# Shaping a minibinder against SecB

The target is the preprotein translocase subunit SecB from Spirochaetales, and the sequence used here may be just one domain of it. The binding site centres on an exposed beta strand rich in aromatic residues, flanked by a charged loop and a partly hydrophobic stretch near the C-terminus.

Target sequence: MILKEFLSEVNINSVTIPEYCYYFDQTKFESGASLYYQFFVDEKKVSFKQKGGKIDIKIPYFFSASTKEGVKSRKNKEEIFFSLDIIYNLIITLEKEIEIEEDLKKAFIERIAPRILHPYFRQSVAESLQKAGLPQLNLPLFENLSEHLDF

Starting binder sequence: FVVISLSYLKFGIYLYNFVIVPKEKAKEYLEKVRKEAEEEPDLELLKVVVYKDEEEFERRFNN

The two are predicted to dock like this:
């Protein structure tokens, strides 16, 4: 079964947030300094569970702000003064009870789930930056980020 | 300030960085980023976009 055929069977039932972690240390923020915003999804921490025609997917999204470049090291957590860690729970139902192959799971997690969840994450980041009084930066639409991915 | 958008692949994970720096530091920062990507074997710099200010950045993503 190819991804396109699988998607015709998919109904998106719900998107919920079982875990939402907001951290802001205002004492570490310095106005006028360079700011380094980073976000990513750790695919190794994605949970994909199927029971009959119901699929339960948990995907962790990470956003951080620091005053030093974070691109080289995940170990410089002391330089992070703001973070937003969200686990999204995507519940899907299938029209037919189909067993999902590993290649299809990976393709869905990498290409389809982000198209569903990124708008939620983009809004959460924008709201949290506003709440913290940090420079507002709307995350790009997923289509603009995914130019290097095949559709 | 300028906004610099960076996309990386590091250890099979896509990283998206948005950097807000003073205009006068942008060239130095970009040179540093490119050099670091060349020196680190598990880091691939996929895309670099520079926006001249916050207004240009917002316009490109609200269209």

The 63-residue binder lays its second strand alongside the target's, with binder Tyr16, Phe18 and Ile20 making backbone hydrogen bonds to target Phe39, Tyr37 and Leu35. All structures and binding effects described here are computed predictions, not laboratory measurements.

Each trial mutates the working design, meaning the best binder so far, and is compared with it. Mutations always refer to the binder.

## The paired strand and its flanks

What does Lys10Asp/Phe61Thr do to the starting binder? Predicted affinity rises sharply, and this becomes the working design. In the binder's first strand, Lys10 only grazes target Val71 and Lys72, whereas Asp10 forms a salt bridge with target Arg74. In the second helix, Phe61 rests against target Pro140 and Asn144. Thr61 keeps the proline contact and adds backbone hydrogen bonds to target Leu141 and Asn144.

An acid plausibly suits the basic patch, and a smaller side chain may let the helix backbone approach, but neither mutation can be credited alone.

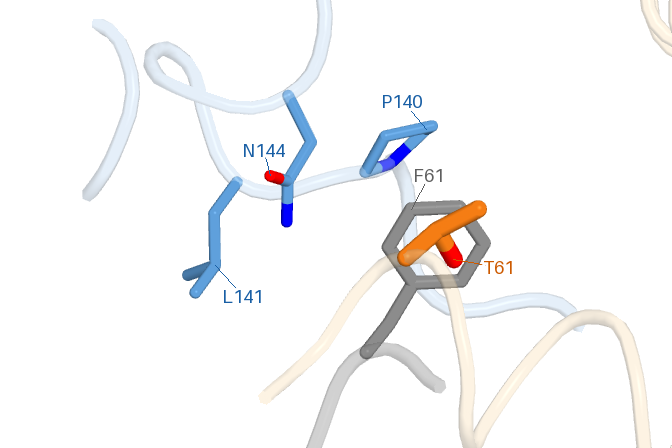
Phe61Thr beside target Pro140, Leu141 and Asn144, with the old side chain gray, the new one orange and target residues blue. Each close-up shows one of several predicted models, with close polar atoms joined by dashes; the discussion ignores those that don't recur across predictions.

How does Phe18Leu/Asn62Arg fare? It is predicted to bind worse. Leu18 preserves the strand pairing and most of the ring's hydrophobic neighbours, but loses target Leu139. Near the binder's C-terminus, Arg62 gives up the hydrogen bond from Asn62 to target Arg122. A less well filled hydrophobic patch and two positive charges brought near each other could both contribute.

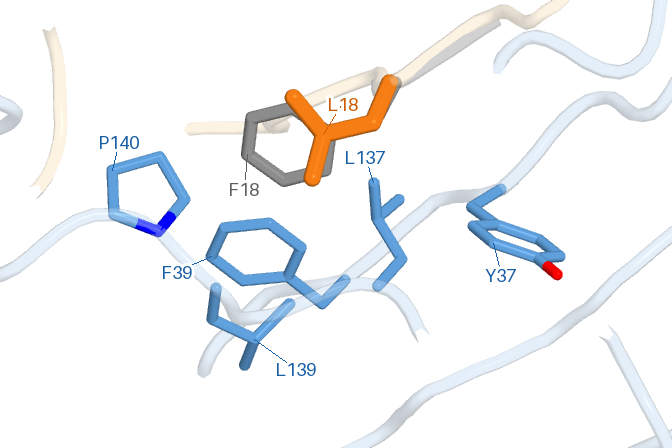
Phe18Leu among target Tyr37, Phe39, Leu137, Leu139 and Pro140.

What about Asp10Asn/Val19Ile/Ile20Phe? The modelled interface deteriorates markedly. The two second-strand positions keep their partners, target Tyr36 for position 19 and target Leu35 and Tyr37 for position 20. Neutral Asn10, however, has no salt bridge to target Arg74. The lost charge is a likely cause, though the bulkier strand residues may share the blame.

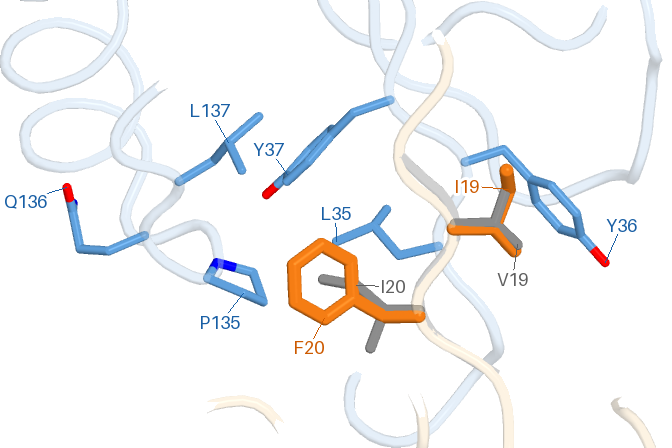
Ile20Phe and Val19Ile near target Leu35, Tyr36, Tyr37 and Leu137.

And Ile20Phe/Glu40Asp? This pair is predicted to impair binding. Phe20 reaches target Leu137 in addition to the old partners, and Asp40, in a binder loop, retains the salt bridge to target Lys72. Elsewhere, binder Asp10 loses target Arg74 and binder Tyr8 loses target Val71, suggesting that a local gain can cost contacts farther along the interface.

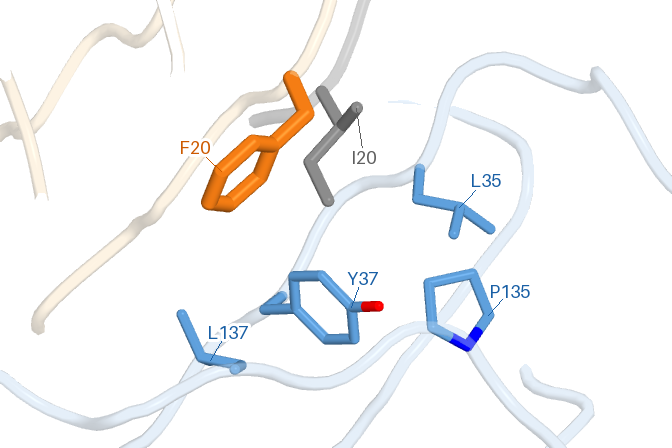
Ile20Phe with target Leu35, Tyr37, Pro135 and Leu137.

## The helices and their adjoining loops

What follows from Leu15Trp/Phe57Leu/Thr61Lys? Predicted affinity falls steeply. On the paired strand, Trp15 keeps target Phe40 and adds target Gln38 and Ser73. In the second helix, though, Leu57 lacks the phenylalanine's contacts with target Leu137 and Pro140, and Lys61 trades the threonine's backbone bonds for a hydrogen bond to the backbone of target Asn138. Binder Asn62 also parts from target Arg122. Disturbing this helix probably outweighs anything the tryptophan adds.

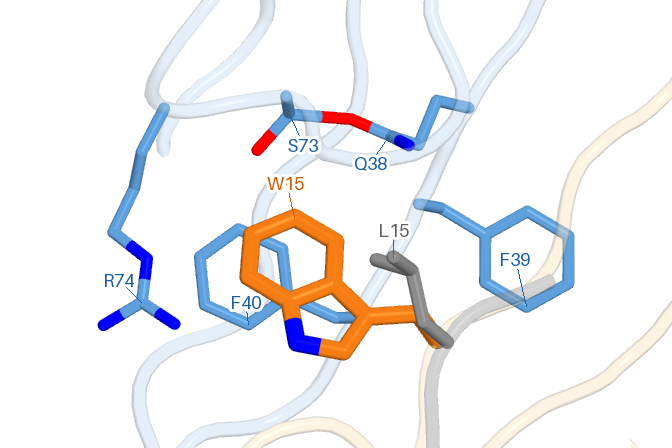
Leu15Trp near target Gln38, Phe40 and Ser73.

Does Glu36Met/Glu40Asp change anything? It is predicted to be tolerated, with binding about the same, so the working design stays. In the first helix, Met36 only brushes target Val71, which Glu36 leans against. Asp40 again holds the salt bridge to target Lys72, suggesting that either acid can serve here.

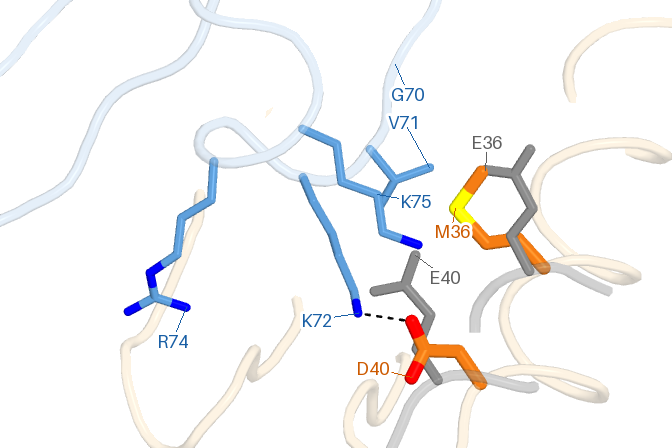
Glu40Asp and Glu36Met beside target Gly70, Val71, Lys72 and Arg74.

Where does Phe57Leu/Asn62Leu lead? The variant is predicted to bind far worse. Leu57 scarcely reaches target Leu137 and Pro140, while Leu62 replaces the hydrogen bond to target Arg122 with a nonpolar contact to target Leu141. The bridge between binder Asp10 and target Arg74 goes too. Both variants with Leu57 do badly, hinting that the aromatic ring's reach matters, although neither isolates it.

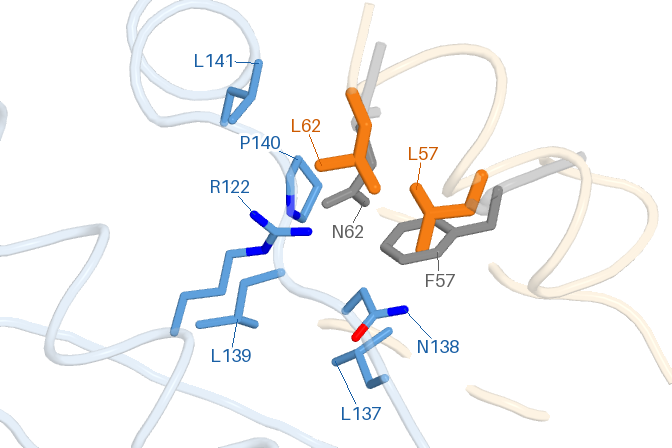
Asn62Leu and Phe57Leu with target Arg122, Leu137, Pro140 and Leu141.

What is the effect of Thr61Glu/Asn62Pro? It is predicted to be very damaging. Glu61 still hydrogen-bonds to target Leu141 and Asn144, and Pro62 reaches target Arg122 through its backbone, so the contacts do not readily explain so large a drop. The backbone-to-backbone bond with target Leu141 is gone, however, and proline's rigid ring may strain the end of the helix.

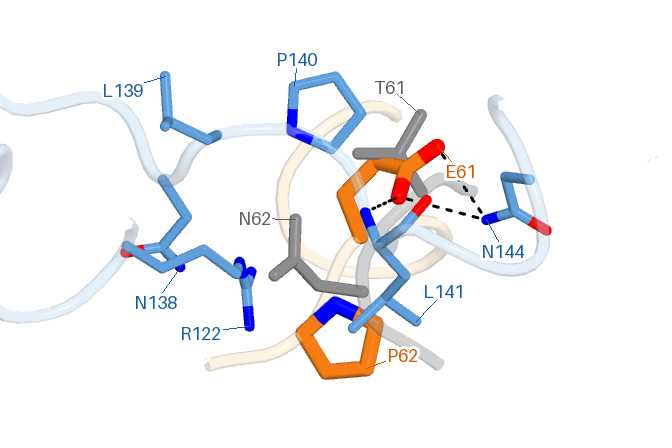
Thr61Glu and Asn62Pro near target Arg122, Pro140, Leu141 and Asn144.

## The hairpin and the tail

How does the binder respond to Tyr8Met/Asp10Trp? Predicted affinity drops a long way. These first-strand mutations remove the ring that touches target Val71 and the acid that pairs with target Arg74. The variant cannot be placed reliably on the target, so what the new side chains would touch is unknown.

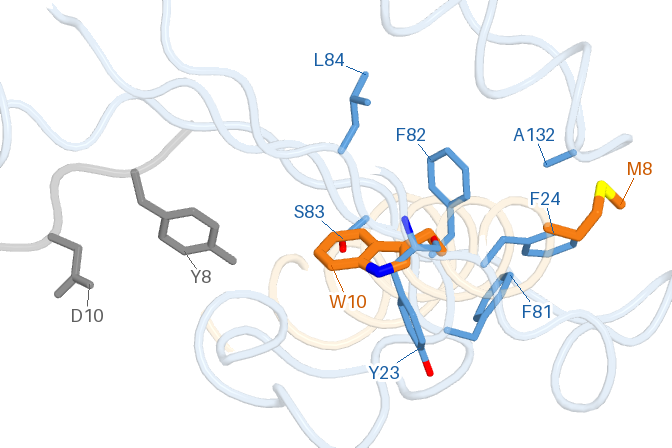
Asp10Trp and Tyr8Met, with the variant laid onto the earlier design's pose and target Tyr23, Phe24, Phe81 and Phe82 among the residues drawn.

What happens with Phe11Gly/Ile13Gln? The pair is predicted to improve binding, and both mutations enter the working design. Gln13 exchanges isoleucine's contact with target Phe40 for a hydrogen bond to the backbone of target Val41. Position 11, in the turn between the binder's first two strands, only skims target Lys44 before and after. Glycine may ease that turn, since it adopts backbone angles that other residues resist, but the contacts cannot confirm this.

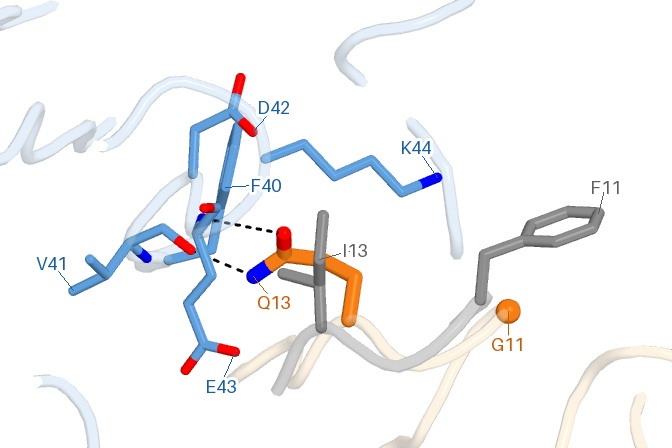
Ile13Gln and Phe11Gly alongside target Phe40, Val41 and Lys44.

How about Thr61Ile/Asn62Trp, at the tail? The modelled interface deteriorates. The binder shifts, and both new side chains settle against target Gln136, abandoning the hydrogen bonds to target Leu141, Asn144 and Arg122. Larger, greasier residues appear to be a poor substitute for that polar network.

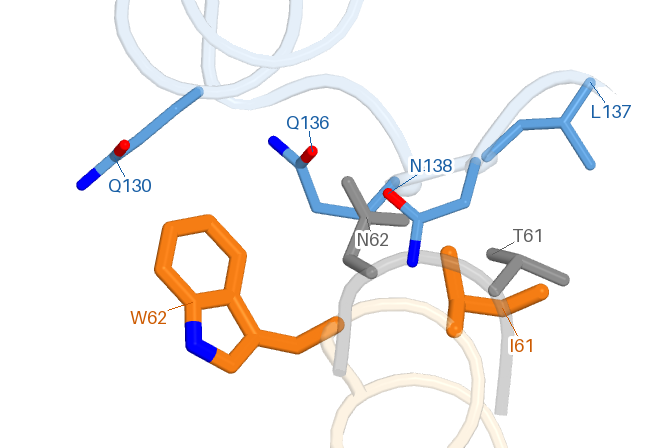
Asn62Trp and Thr61Ile near target Gln130, Gln136, Leu137 and Asn138, with the old binder laid onto the new pose.

What comes of Tyr8Phe/Gln13Ile/Val21Met? This combination is predicted to be advantageous and becomes the working design. Phe8 stays on target Val71, and Met21, at the end of the paired strand, keeps valine's partners, target Ser34 and Tyr36. Ile13 gives up the bond to target Val41 and returns to target Phe40.

Elsewhere, binder Glu36 regains target Val71, while binder Glu40 and Leu43 engage target Lys72. A closer fit against that target loop may explain the gain. Gly11 stays, and glutamine at position 13 appears dispensable.

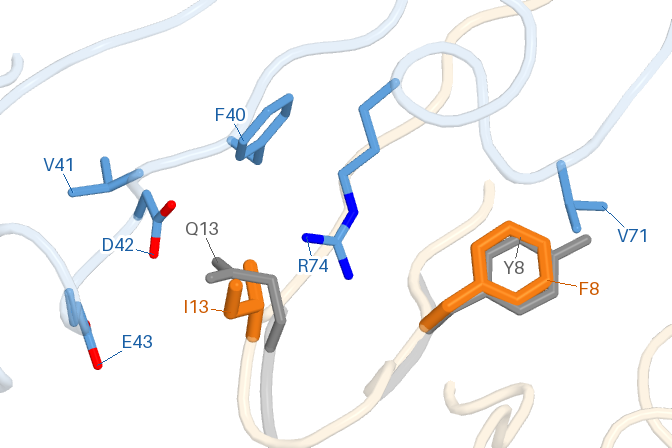
Gln13Ile and Tyr8Phe with target Phe40, Val41, Val71 and Arg74.

## The middle of the paired strand

What does Gly11Trp/Asn17Val bring? It is predicted to impair binding severely, and no dependable pose emerges. Valine cannot make the side-chain hydrogen bond that Asn17 offers target Gln38, and tryptophan puts bulk back into the turn. Either could matter, but there are no trustworthy new contacts to judge by.

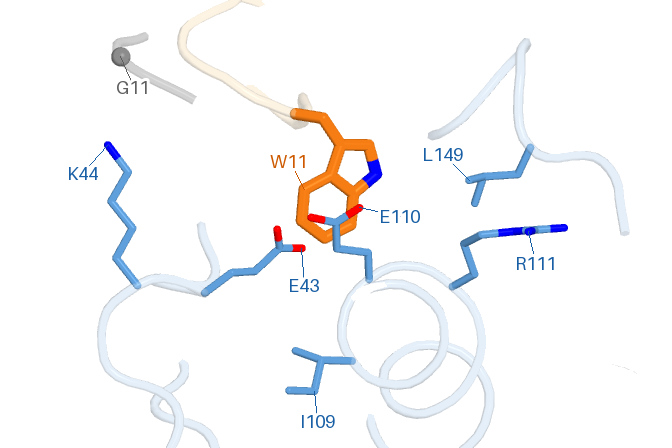
Gly11Trp, with the variant laid onto the earlier design's pose and target Glu43, Lys44, Glu110 and Arg111 among the residues drawn.

How does Phe18Arg/Glu40Pro/Leu43Arg compare? It is predicted to bind much worse, in a different pose. Arg18 leaves the patch formed by target Leu137, Leu139 and Pro140, and its backbone pairs with target Leu35 instead of Tyr37. Pro40 loses the salt bridge to target Lys72, while Arg43, in the third strand, sets a positive charge beside that same lysine in place of leucine's nonpolar contact. Each mutation looks chemically mismatched to its original surroundings.

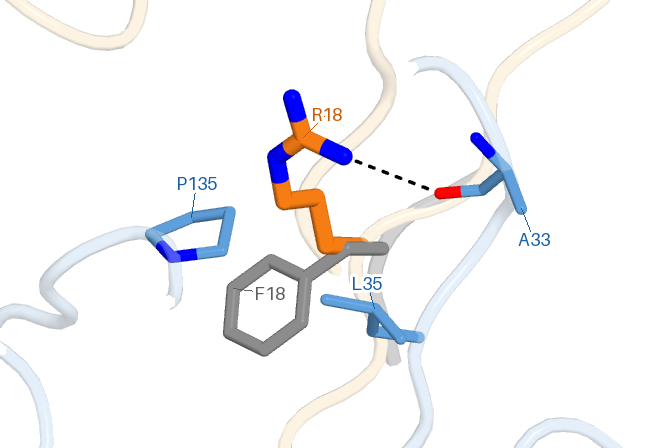
Phe18Arg near target Ala33, Leu35 and Pro135, with the old binder laid onto the new pose.

And what of Asn17Lys/Asn62Val? Predicted affinity falls substantially. Lys17 still lies against target Gln38, but now hydrogen-bonds to the backbone of target Gly70 and Val71 instead. Val62 touches target Asn138 without asparagine's hydrogen bonds to that residue and to target Arg122. The new contacts seem not to repay the loss of the small amides.

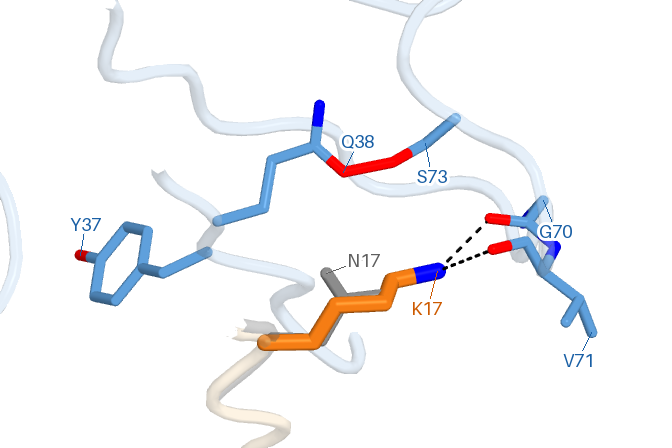
Asn17Lys beside target Gln38, Gly70 and Val71.

What results from Tyr16Val/Asn17Phe/Glu36Trp? The trio is predicted to be highly damaging. Val16 keeps the backbone bond to target Phe39 but no longer reaches target Leu145. Phe17 gains target Val71 while losing the hydrogen bond to target Gln38. Trp36 spreads from target Val71 onto Glu69 and Lys72, and that lysine loses its salt bridges with binder Asp10 and Glu40. The added bulk may be displacing useful polar interactions.

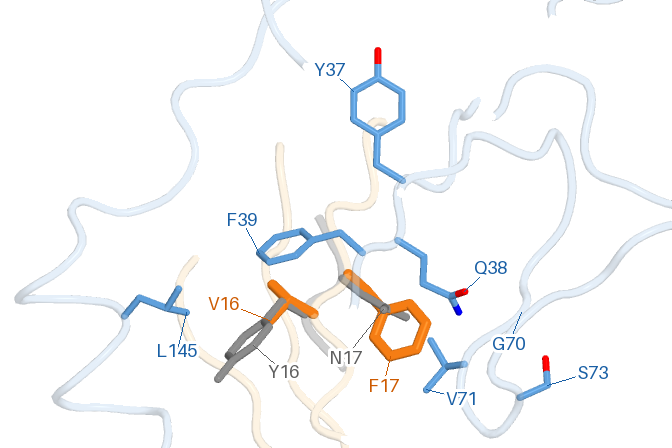
Tyr16Val and Asn17Phe with target Gln38, Phe39, Val71 and Leu145.

## The interface as a whole

The best design overall is the one produced by Tyr8Phe/Gln13Ile/Val21Met. It differs from the start by Tyr8Phe/Lys10Asp/Phe11Gly/Val21Met/Phe61Thr and is predicted to bind far better, with a confidently modelled interface.

Final binder sequence: FVVISLSFLDGGIYLYNFVIMPKEKAKEYLEKVRKEAEEEPDLELLKVVVYKDEEEFERRTNN

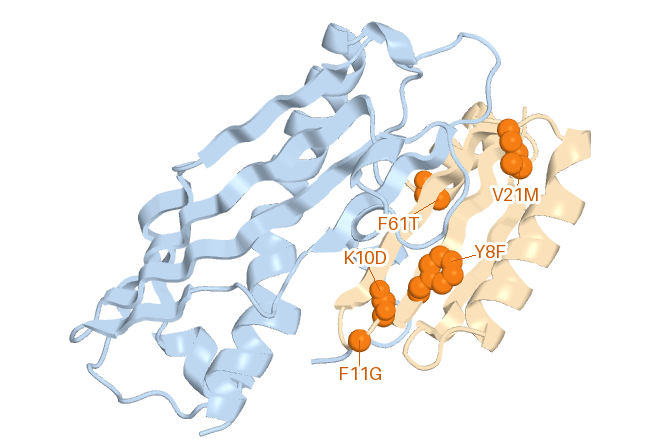
The whole final complex, with the target pale blue, the binder pale orange and side chains that differ from the start as orange spheres.

Because every trial combines mutations, preferences at single positions remain inferences. At the centre, the predictions favor a binder strand paired with target Leu35, Tyr37 and Phe39. It carries aromatic residues at binder positions 16 and 18 to reach the target's hydrophobic C-terminal stretch, asparagine at 17 for target Gln38, and moderately sized nonpolar side chains at 13, 15 and 19 to 21.

On one flank, they favor acids at binder positions 10 and 40 facing target Lys72 and Arg74, an aromatic ring at 8 against target Val71, and glycine in the turn at 11. On the other, they favor binder Phe57 against target Leu137 and Pro140, followed by the small, polar binder residues Thr61 and Asn62, which hydrogen-bond to target Leu141, Asn144 and Arg122.

The predictions argue against positive charge near target Lys72 and Arg74, a charged residue at binder position 18, shrinking the rings at 16, 18 or 57, and swapping the compact polar residues at 17, 61 and 62 for longer or more hydrophobic ones.